The site on this target, an ArsR/SmtB family metalloregulator from Actinomycetota, is a mostly helical surface where leucines, valines and aromatic rings mingle with histidines and a few charges. A binder has to cover the greasy parts without stranding the polar ones. All structures and binding changes here were predicted by computation, and none was confirmed by measurement.

Target sequence: MRVFATASRVRLLFALIDGEHTVDELAAIVAMDPSAVSQQLRILRQLRFVATRRDGRRIHYRLHDHHVSELLAAVRHHHEHAARGWSSQGAAASEAKVK

Starting binder: SLAQLIEIIADSLRGEFEAIMERVAAIGSKDRKIRVLEHLIDAYTDFARKLRRIYRRLKREGLDDAADAMARLVRQIEQEIRTLKRRLRAARNS

Here is the predicted structure of the unmutated complex.
Amino acid sequence: MRVFATASRVRLLFALIDGEHTVDELAAIVAMDPSAVSQQLRILRQLRFVATRRDGRRIHYRLHDHHVSELLAAVRHHHEHAARGWSSQGAAASEAKVK
Amino acid sequence: SLAQLIEIIADSLRGEFEAIMERVAAIGSKDRKIRVLEHLIDAYTDFARKLRRIYRRLKREGLDDAADAMARLVRQIEQEIRTLKRRLRAARNS
Repeated sequence: MRVFATASRVRLLFALIDGEHTVDELAAIVAMDPSAVSQQLRILRQLRFVATRRDGRRIHYRLHDHHVSELLAAVRHHHEHAARGWSSQGAAASEAKVK
Repeated sequence: SLAQLIEIIADSLRGEFEAIMERVAAIGSKDRKIRVLEHLIDAYTDFARKLRRIYRRLKREGLDDAADAMARLVRQIEQEIRTLKRRLRAARNS
């Protein structure tokens, strides 16, 4: 299964590192339609990469547990760390290949 | 499952590493290639250190499938570091 084959799923997971969000908040963060975000989140929930918490009328999404959170944070930090080595002309090339 | 996520991440990082090696090979300046390789070695070494800490925690918690997947990812990153070091030596000798 190619969960990370779509940039939208990766962006959603990284957006959840910093906290819980509703569909509408995630849609704003990743610049996607809320319906598309909702469909992607259902897939990520089925894979147990994200979980839900009900807050009255709203559903909040979070990373499934702190192990998922720790792993994704380490990967994001690695991407940022590696990208700094391309500064000046290298930075332009790194930005063009953002994961 | 967490093990599945780790394996998906490992696959993605392998592709990223291949792309990084192509970009490094395309650097014309010897000095810039050396600086980029030195930085990449530092970044990947720090990453391996973090992944080893995660591995040890997963083992302590009895999450064996995830720990096994993490061990495989750690070995992959260690091999990538060895490749980066070989490229650095070659660049210094060119």

The 94-residue binder met the target mainly through its first two helices. Every change was made to the running best, initially this starting sequence.

## Design 1: positions 40 and 43

The changes were L to I at position 40, which grazed the target's A82 and W86, and A to G at position 43, which rested against its H81 and A82. Predicted affinity stayed level with the running best. I40 settled against W86 while G43 largely lost touch, so small gains and losses may have cancelled.

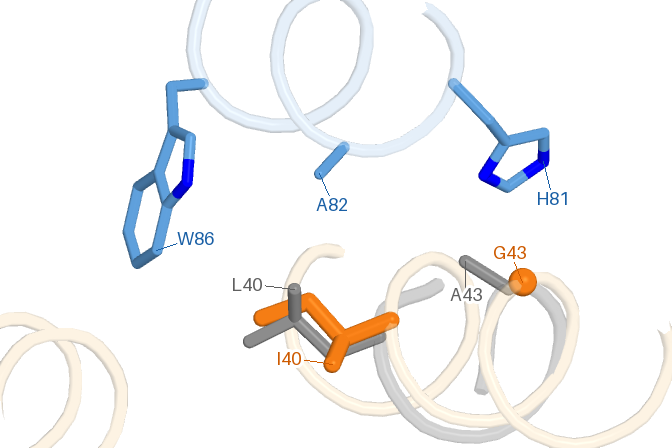
A to G at 43 and L to I at 40, with old side chains gray, new ones orange and the target's H81, A82 and W86 blue. Only one of the repeated predictions is pictured each time, with dashes for its possible hydrogen bonds; the text goes by what most predictions agree on, which may be fewer bonds.

## Design 2: positions 19 and 44

Next came A to E at position 19, which had no lasting contact, and Y to S at position 44, which leaned on the target's H78. The variant performed on par in the predictions. E19 found no partner and S44 only skimmed H78, suggesting that the tyrosine ring was dispensable.

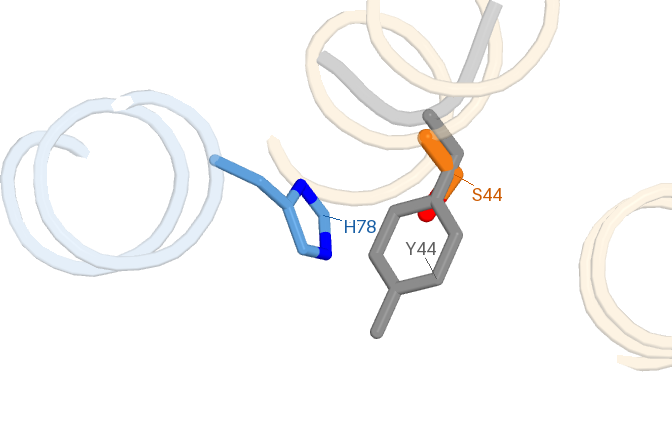
Y to S at 44, beside the target's H78.

## Design 3: positions 1 and 63

This design paired S to I at position 1 with L to Y at position 63. The serine's backbone had hydrogen-bonded to that of the target's L47, and the leucine had touched its H67. Computed binding came out weaker, and the pair was dropped. I1 lay against the target's R48 without the backbone bond, while Y63 kept H67. The lost bond is a plausible cause, though the tyrosine cannot be cleared.

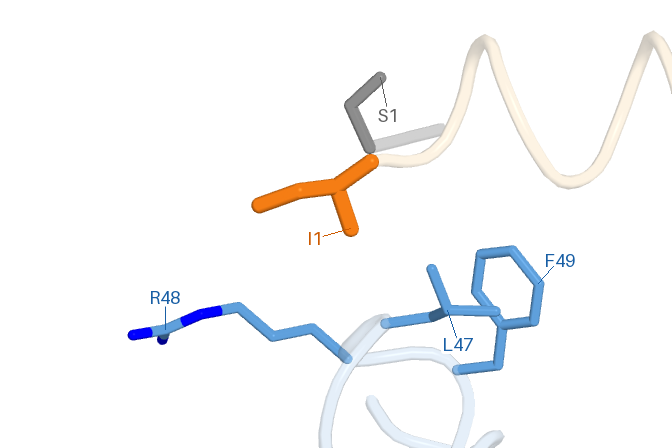
S to I at 1, near the target's L47, R48 and F49.

## Design 4: positions 50 and 57

K to Q at position 50 and R to N at position 57 replaced a hydrogen-bond donor to the target's H77 and a salt-bridge partner of its E70. The variant was predicted to be an equally good binder. Both links faded to glancing contact, perhaps cheaply because water competes well for such groups.

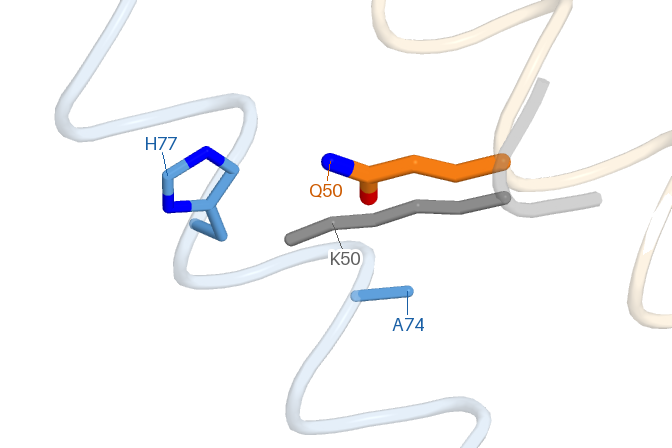
K to Q at 50, with the target's A74 and H77.

## Design 5: positions 20 and 42

I to K at position 20 altered a residue that brushed the target's W86, and D to E at position 42 lengthened one hydrogen-bonded to its H81. The model showed parity in affinity. K20 lay along W86, as lysine's hydrocarbon stem allows, and E42 gave up the bond at no evident net cost.

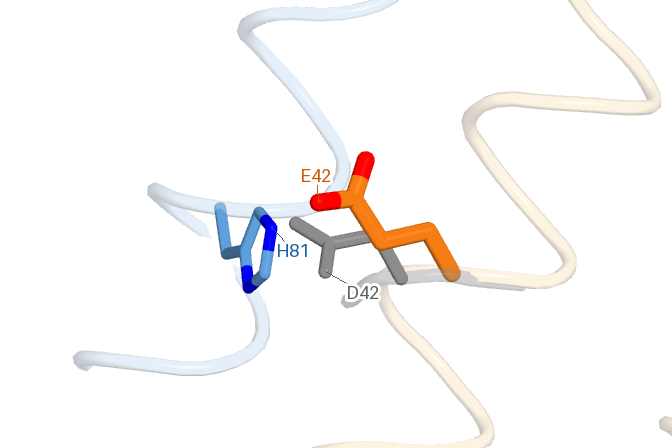
D to E at 42, next to the target's H81.

## Design 6: positions 44 and 57

Here the changes were Y to F at position 44, against the target's H78, and R to K at position 57, paired with its E70. Predicted performance matched the running best. F44 kept the ring contact and K57 the salt bridge, so the chemistry had hardly moved.

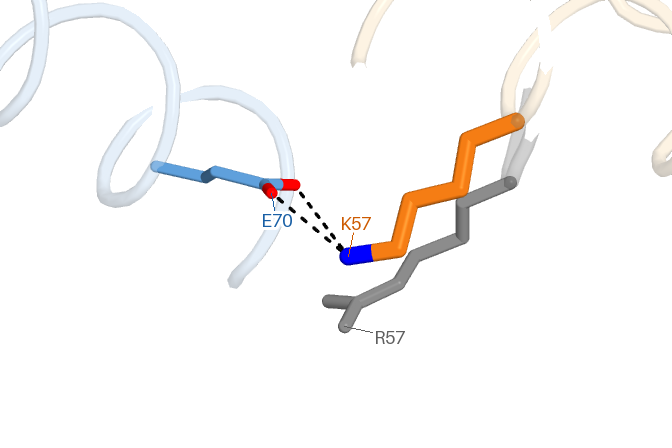
R to K at 57, facing the target's E70.

## Design 7: positions 16 and 54

E to W at position 16 came with I to N at position 54. The glutamate had hydrogen-bonded to the target's H79, and the isoleucine had rested on its E70. Modelled binding was about equal. W16 spread over the target's F4, H79 and A82, while N54 lost contact, so one change may have masked the other.

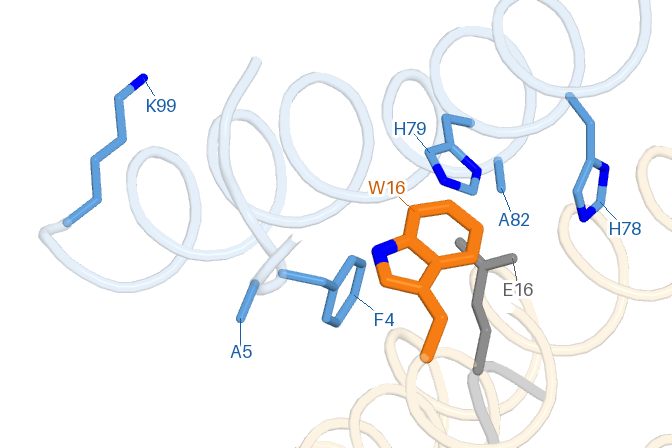
E to W at 16, among the target's F4, H79 and A82.

## Design 8: positions 12 and 32

The design combined S to A at position 12, which had no regular partner, and R to E at position 32, which skirted the target's W86 and G90. It was expected to bind equally well. A12 still reached nothing and E32 only grazed the target's S88 and Q89, probably too peripheral a contact for charge to matter.

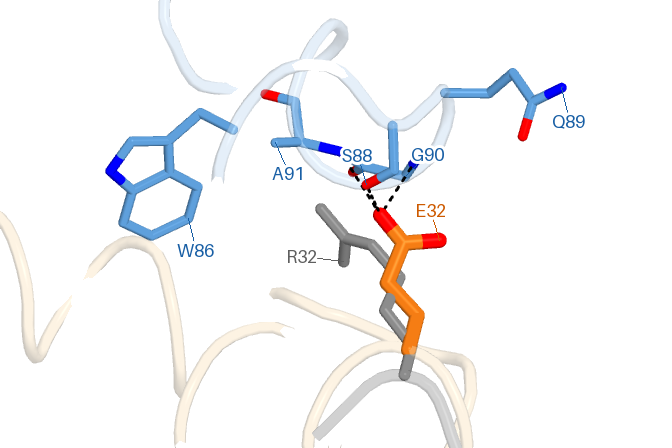
R to E at 32, near the target's W86, S88, Q89 and G90.

## Design 9: positions 43 and 47

A to W at position 43 enlarged the residue against the target's H81 and A82, and F to A at position 47 removed a ring lying across its A74, V75 and H78. Predicted affinity fell sharply, and the pair was discarded.

The binder shifted. W43 met the target's H77 and H81, A47 scarcely reached A74, and the binder's E16 and H39 lost hydrogen bonds. Removing the ring probably emptied a central hydrophobic contact, but the bulky tryptophan may also have pushed the helix aside.

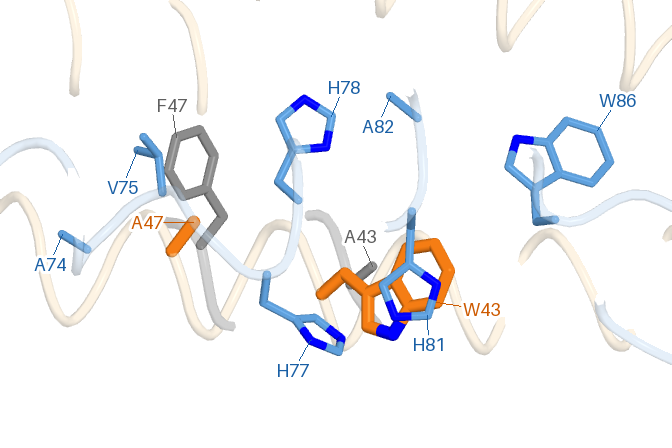
A to W at 43 and F to A at 47, with the target's A74, V75, H77, H78, H81 and A82.

## Design 10: positions 12 and 43

S to D at position 12 charged an unengaged residue, and A to R at position 43 put a long chain by the target's H81 and A82. Computed performance was unchanged. D12 hydrogen-bonded to the target's H79 and R43 kept the alanine's partners, though the binder's H39 lost some of its hold. Position 43 could apparently accommodate a large side chain, at least a flexible one.

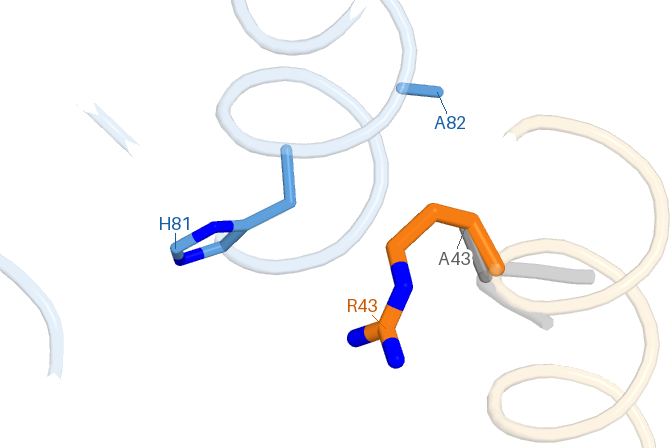
A to R at 43, against the target's H81 and A82.

## Design 11: positions 23 and 61

The changes were R to Q at position 23, which lay on the target's W86, and E to D at position 61, hydrogen-bonded to its H67. Predicted binding came out much the same. Both interactions survived, which likely explains the tie, and Q23 also reached the target's M1.

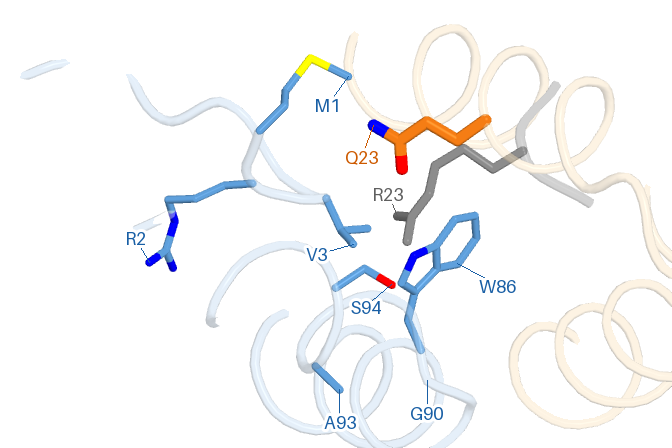
R to Q at 23, with the target's M1 and W86.

## Design 12: positions 23 and 39

R to A at position 23 trimmed the residue on the target's W86. H to N at position 39 replaced a ring that touched its A82, R84 and G85 and hydrogen-bonded to the backbone of H81 and G85. The variant was modelled as an equal binder. A23 still met W86, but N39 kept only a contact with G85, so the histidine's network seemingly contributed little.

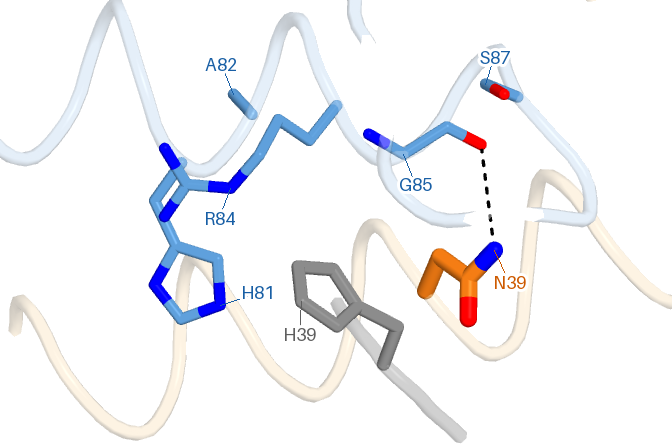
H to N at 39, near the target's H81, A82, R84 and G85.

## Design 13: positions 2 and 54

L to F at position 2 and I to M at position 54 changed residues touching the target's H67 and V68, and its E70, respectively. The binder showed a predicted gain in affinity and became the running best, carrying both changes forward.

F2 and M54 kept those partners and each added the target's L71, while the binder's I9 lost L71 and V75. A broad ring and a long, flexible chain probably covered that leucine better, though their shares cannot be separated.

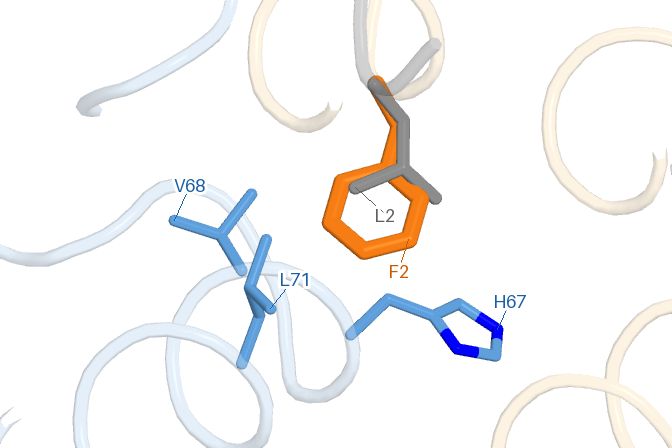
L to F at 2, against the target's H67, V68 and L71.

## Design 14: positions 23 and 50

R to Q at position 23, on the target's W86, now accompanied K to I at position 50, hydrogen-bonded to its H77. The variant performed on par with the new running best in the predictions. Q23 held W86 and I50 merely brushed the target's A74 and H77, again suggesting that the lysine's bond was optional.

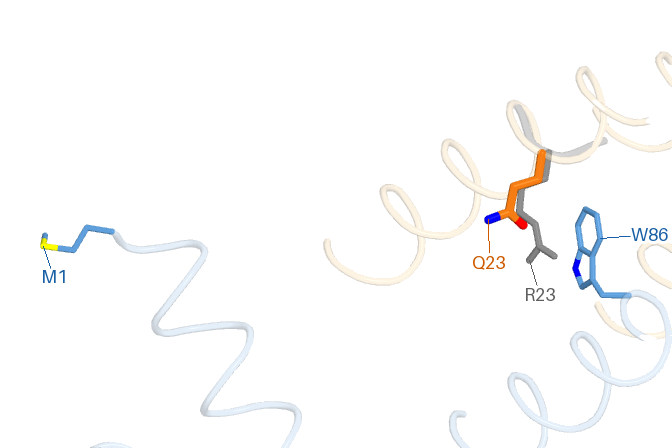
R to Q at 23, beside the target's M1 and W86.

## Design 15: positions 23 and 42

This design tried R to L at position 23, on the target's W86, and D to P at position 42, hydrogen-bonded to its H81. Computed binding was about equal. L23 kept W86, like every replacement there, and P42 lost the bond. Proline usually strains a helix, and the contacts do not explain why it was tolerated.

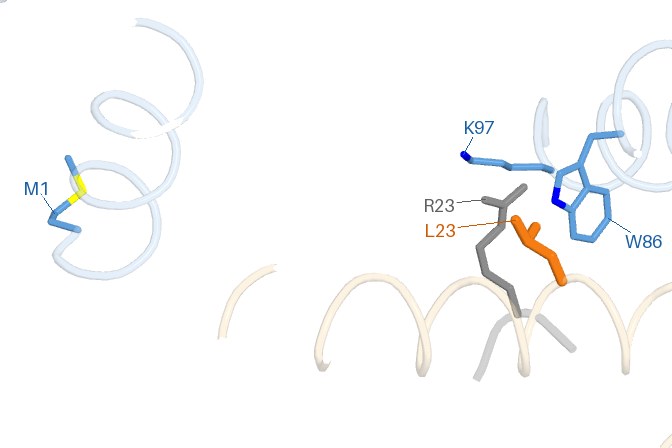
R to L at 23, with the target's M1, W86 and K97.

## Design 16: positions 16 and 44

E to A at position 16 removed a hydrogen bond to the target's H79, and Y to M at position 44 replaced the ring on its H78. The prediction was for an equally good binder. A16 lost contact and M44 kept H78, so neither original side chain looked essential.

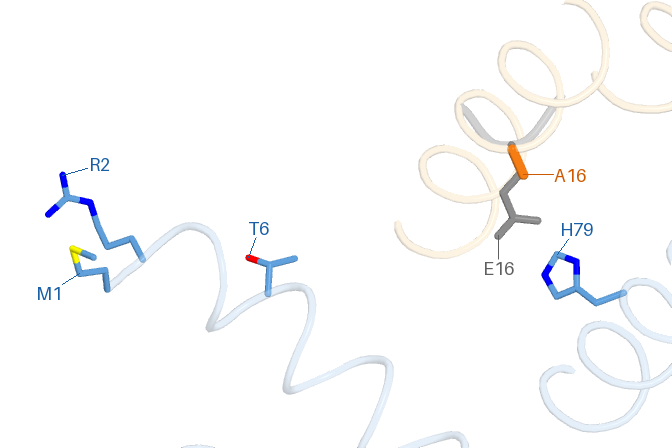
E to A at 16, near the target's T6 and H79.

## Design 17: positions 8 and 12

I to L at position 8 reshaped a residue on the target's F49, and S to W at position 12 enlarged one with no lasting contact. Predicted affinity rose, and this design, with both changes, became the running best.

W12 reached the target's T6, V10, F14, V75 and H79, and L8 added T6 to F49. The binder's I9 also picked up the target's L72 and V75. The indole probably covered a largely nonpolar patch beyond the reach of serine, alanine or aspartate, although L8 may share the credit.

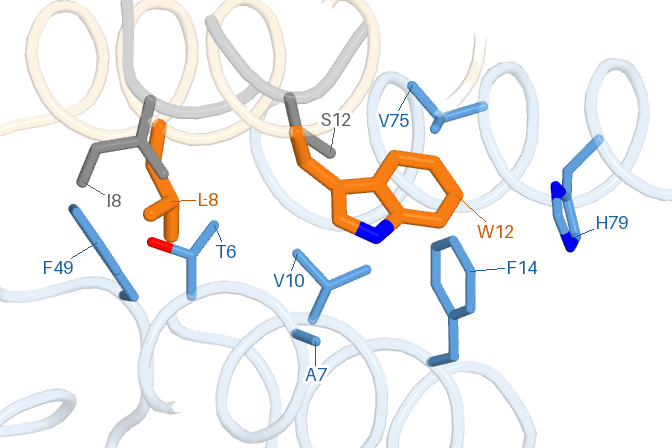
S to W at 12 and I to L at 8, among the target's T6, V10, F14, F49, V75 and H79.

## Design 18: positions 35 and 57

R to A at position 35 shortened a residue grazing the target's Q89, and R to E at position 57 reversed the charge paired with its E70. Modelled performance held level. A35 touched nothing, and E57 sat near the like-charged E70. With asparagine and lysine also tolerated, the salt bridge appeared to matter little.

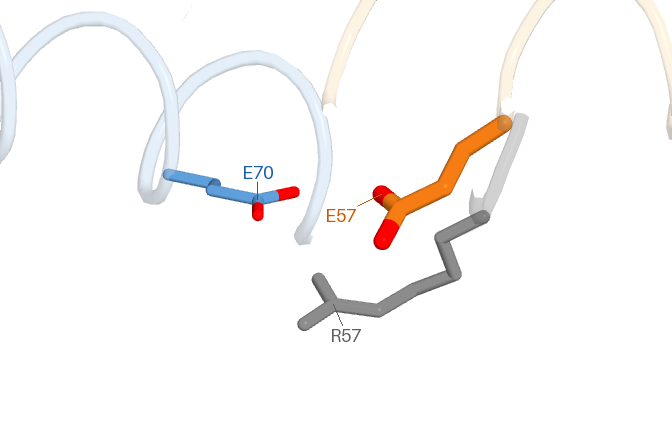
R to E at 57, close to the target's E70.

## Design 19: positions 9 and 46

The changes were I to L at position 9, against the target's L72 and V75, and D to E at position 46, just reaching its H81. Predicted binding came out about equal. L9 added the target's V10 and L71 and E46 hydrogen-bonded to H81, while the binder's L63 left the target's H67. The contacts alone do not explain why the additions brought no gain.

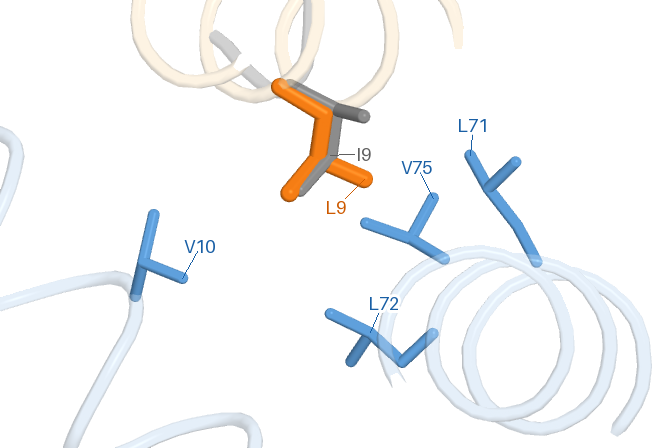
I to L at 9, with the target's V10, L71, L72 and V75.

## What the target wants

Design 17 was the best overall, differing from the start by F2, L8, W12 and M54, with a confidently modelled interface and stronger predicted binding.

Final binder: SFAQLIELIADWLRGEFEAIMERVAAIGSKDRKIRVLEHLIDAYTDFARKLRRMYRRLKREGLDDAADAMARLVRQIEQEIRTLKRRLRAARNS

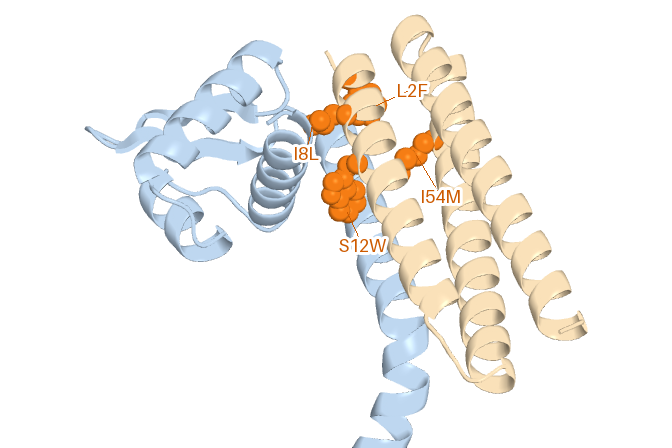
The final complex, target pale blue and binder pale orange, with changed side chains as orange spheres.

The predictions favor broad hydrophobic coverage: an aromatic ring at binder position 2 with methionine at 54 around the target's L71, and tryptophan at 12 with leucine at 8 across its T6, V10, F14, F49 and V75. Each pair was tested only together. Aliphatic residues at binder positions 5 and 9 complete that surface, and the binder's F47 covers the target's A74, V75 and H78.

They also favor keeping the binder's S1, L63 and F47. The combinations to avoid are isoleucine at 1 with tyrosine at 63 and, above all, alanine at 47 with tryptophan at 43. Binder positions 16, 23, 39, 42, 44, 50 and 57 accepted quite different side chains, so fitting the nonpolar surface looks more rewarding than adding hydrogen bonds or salt bridges around it.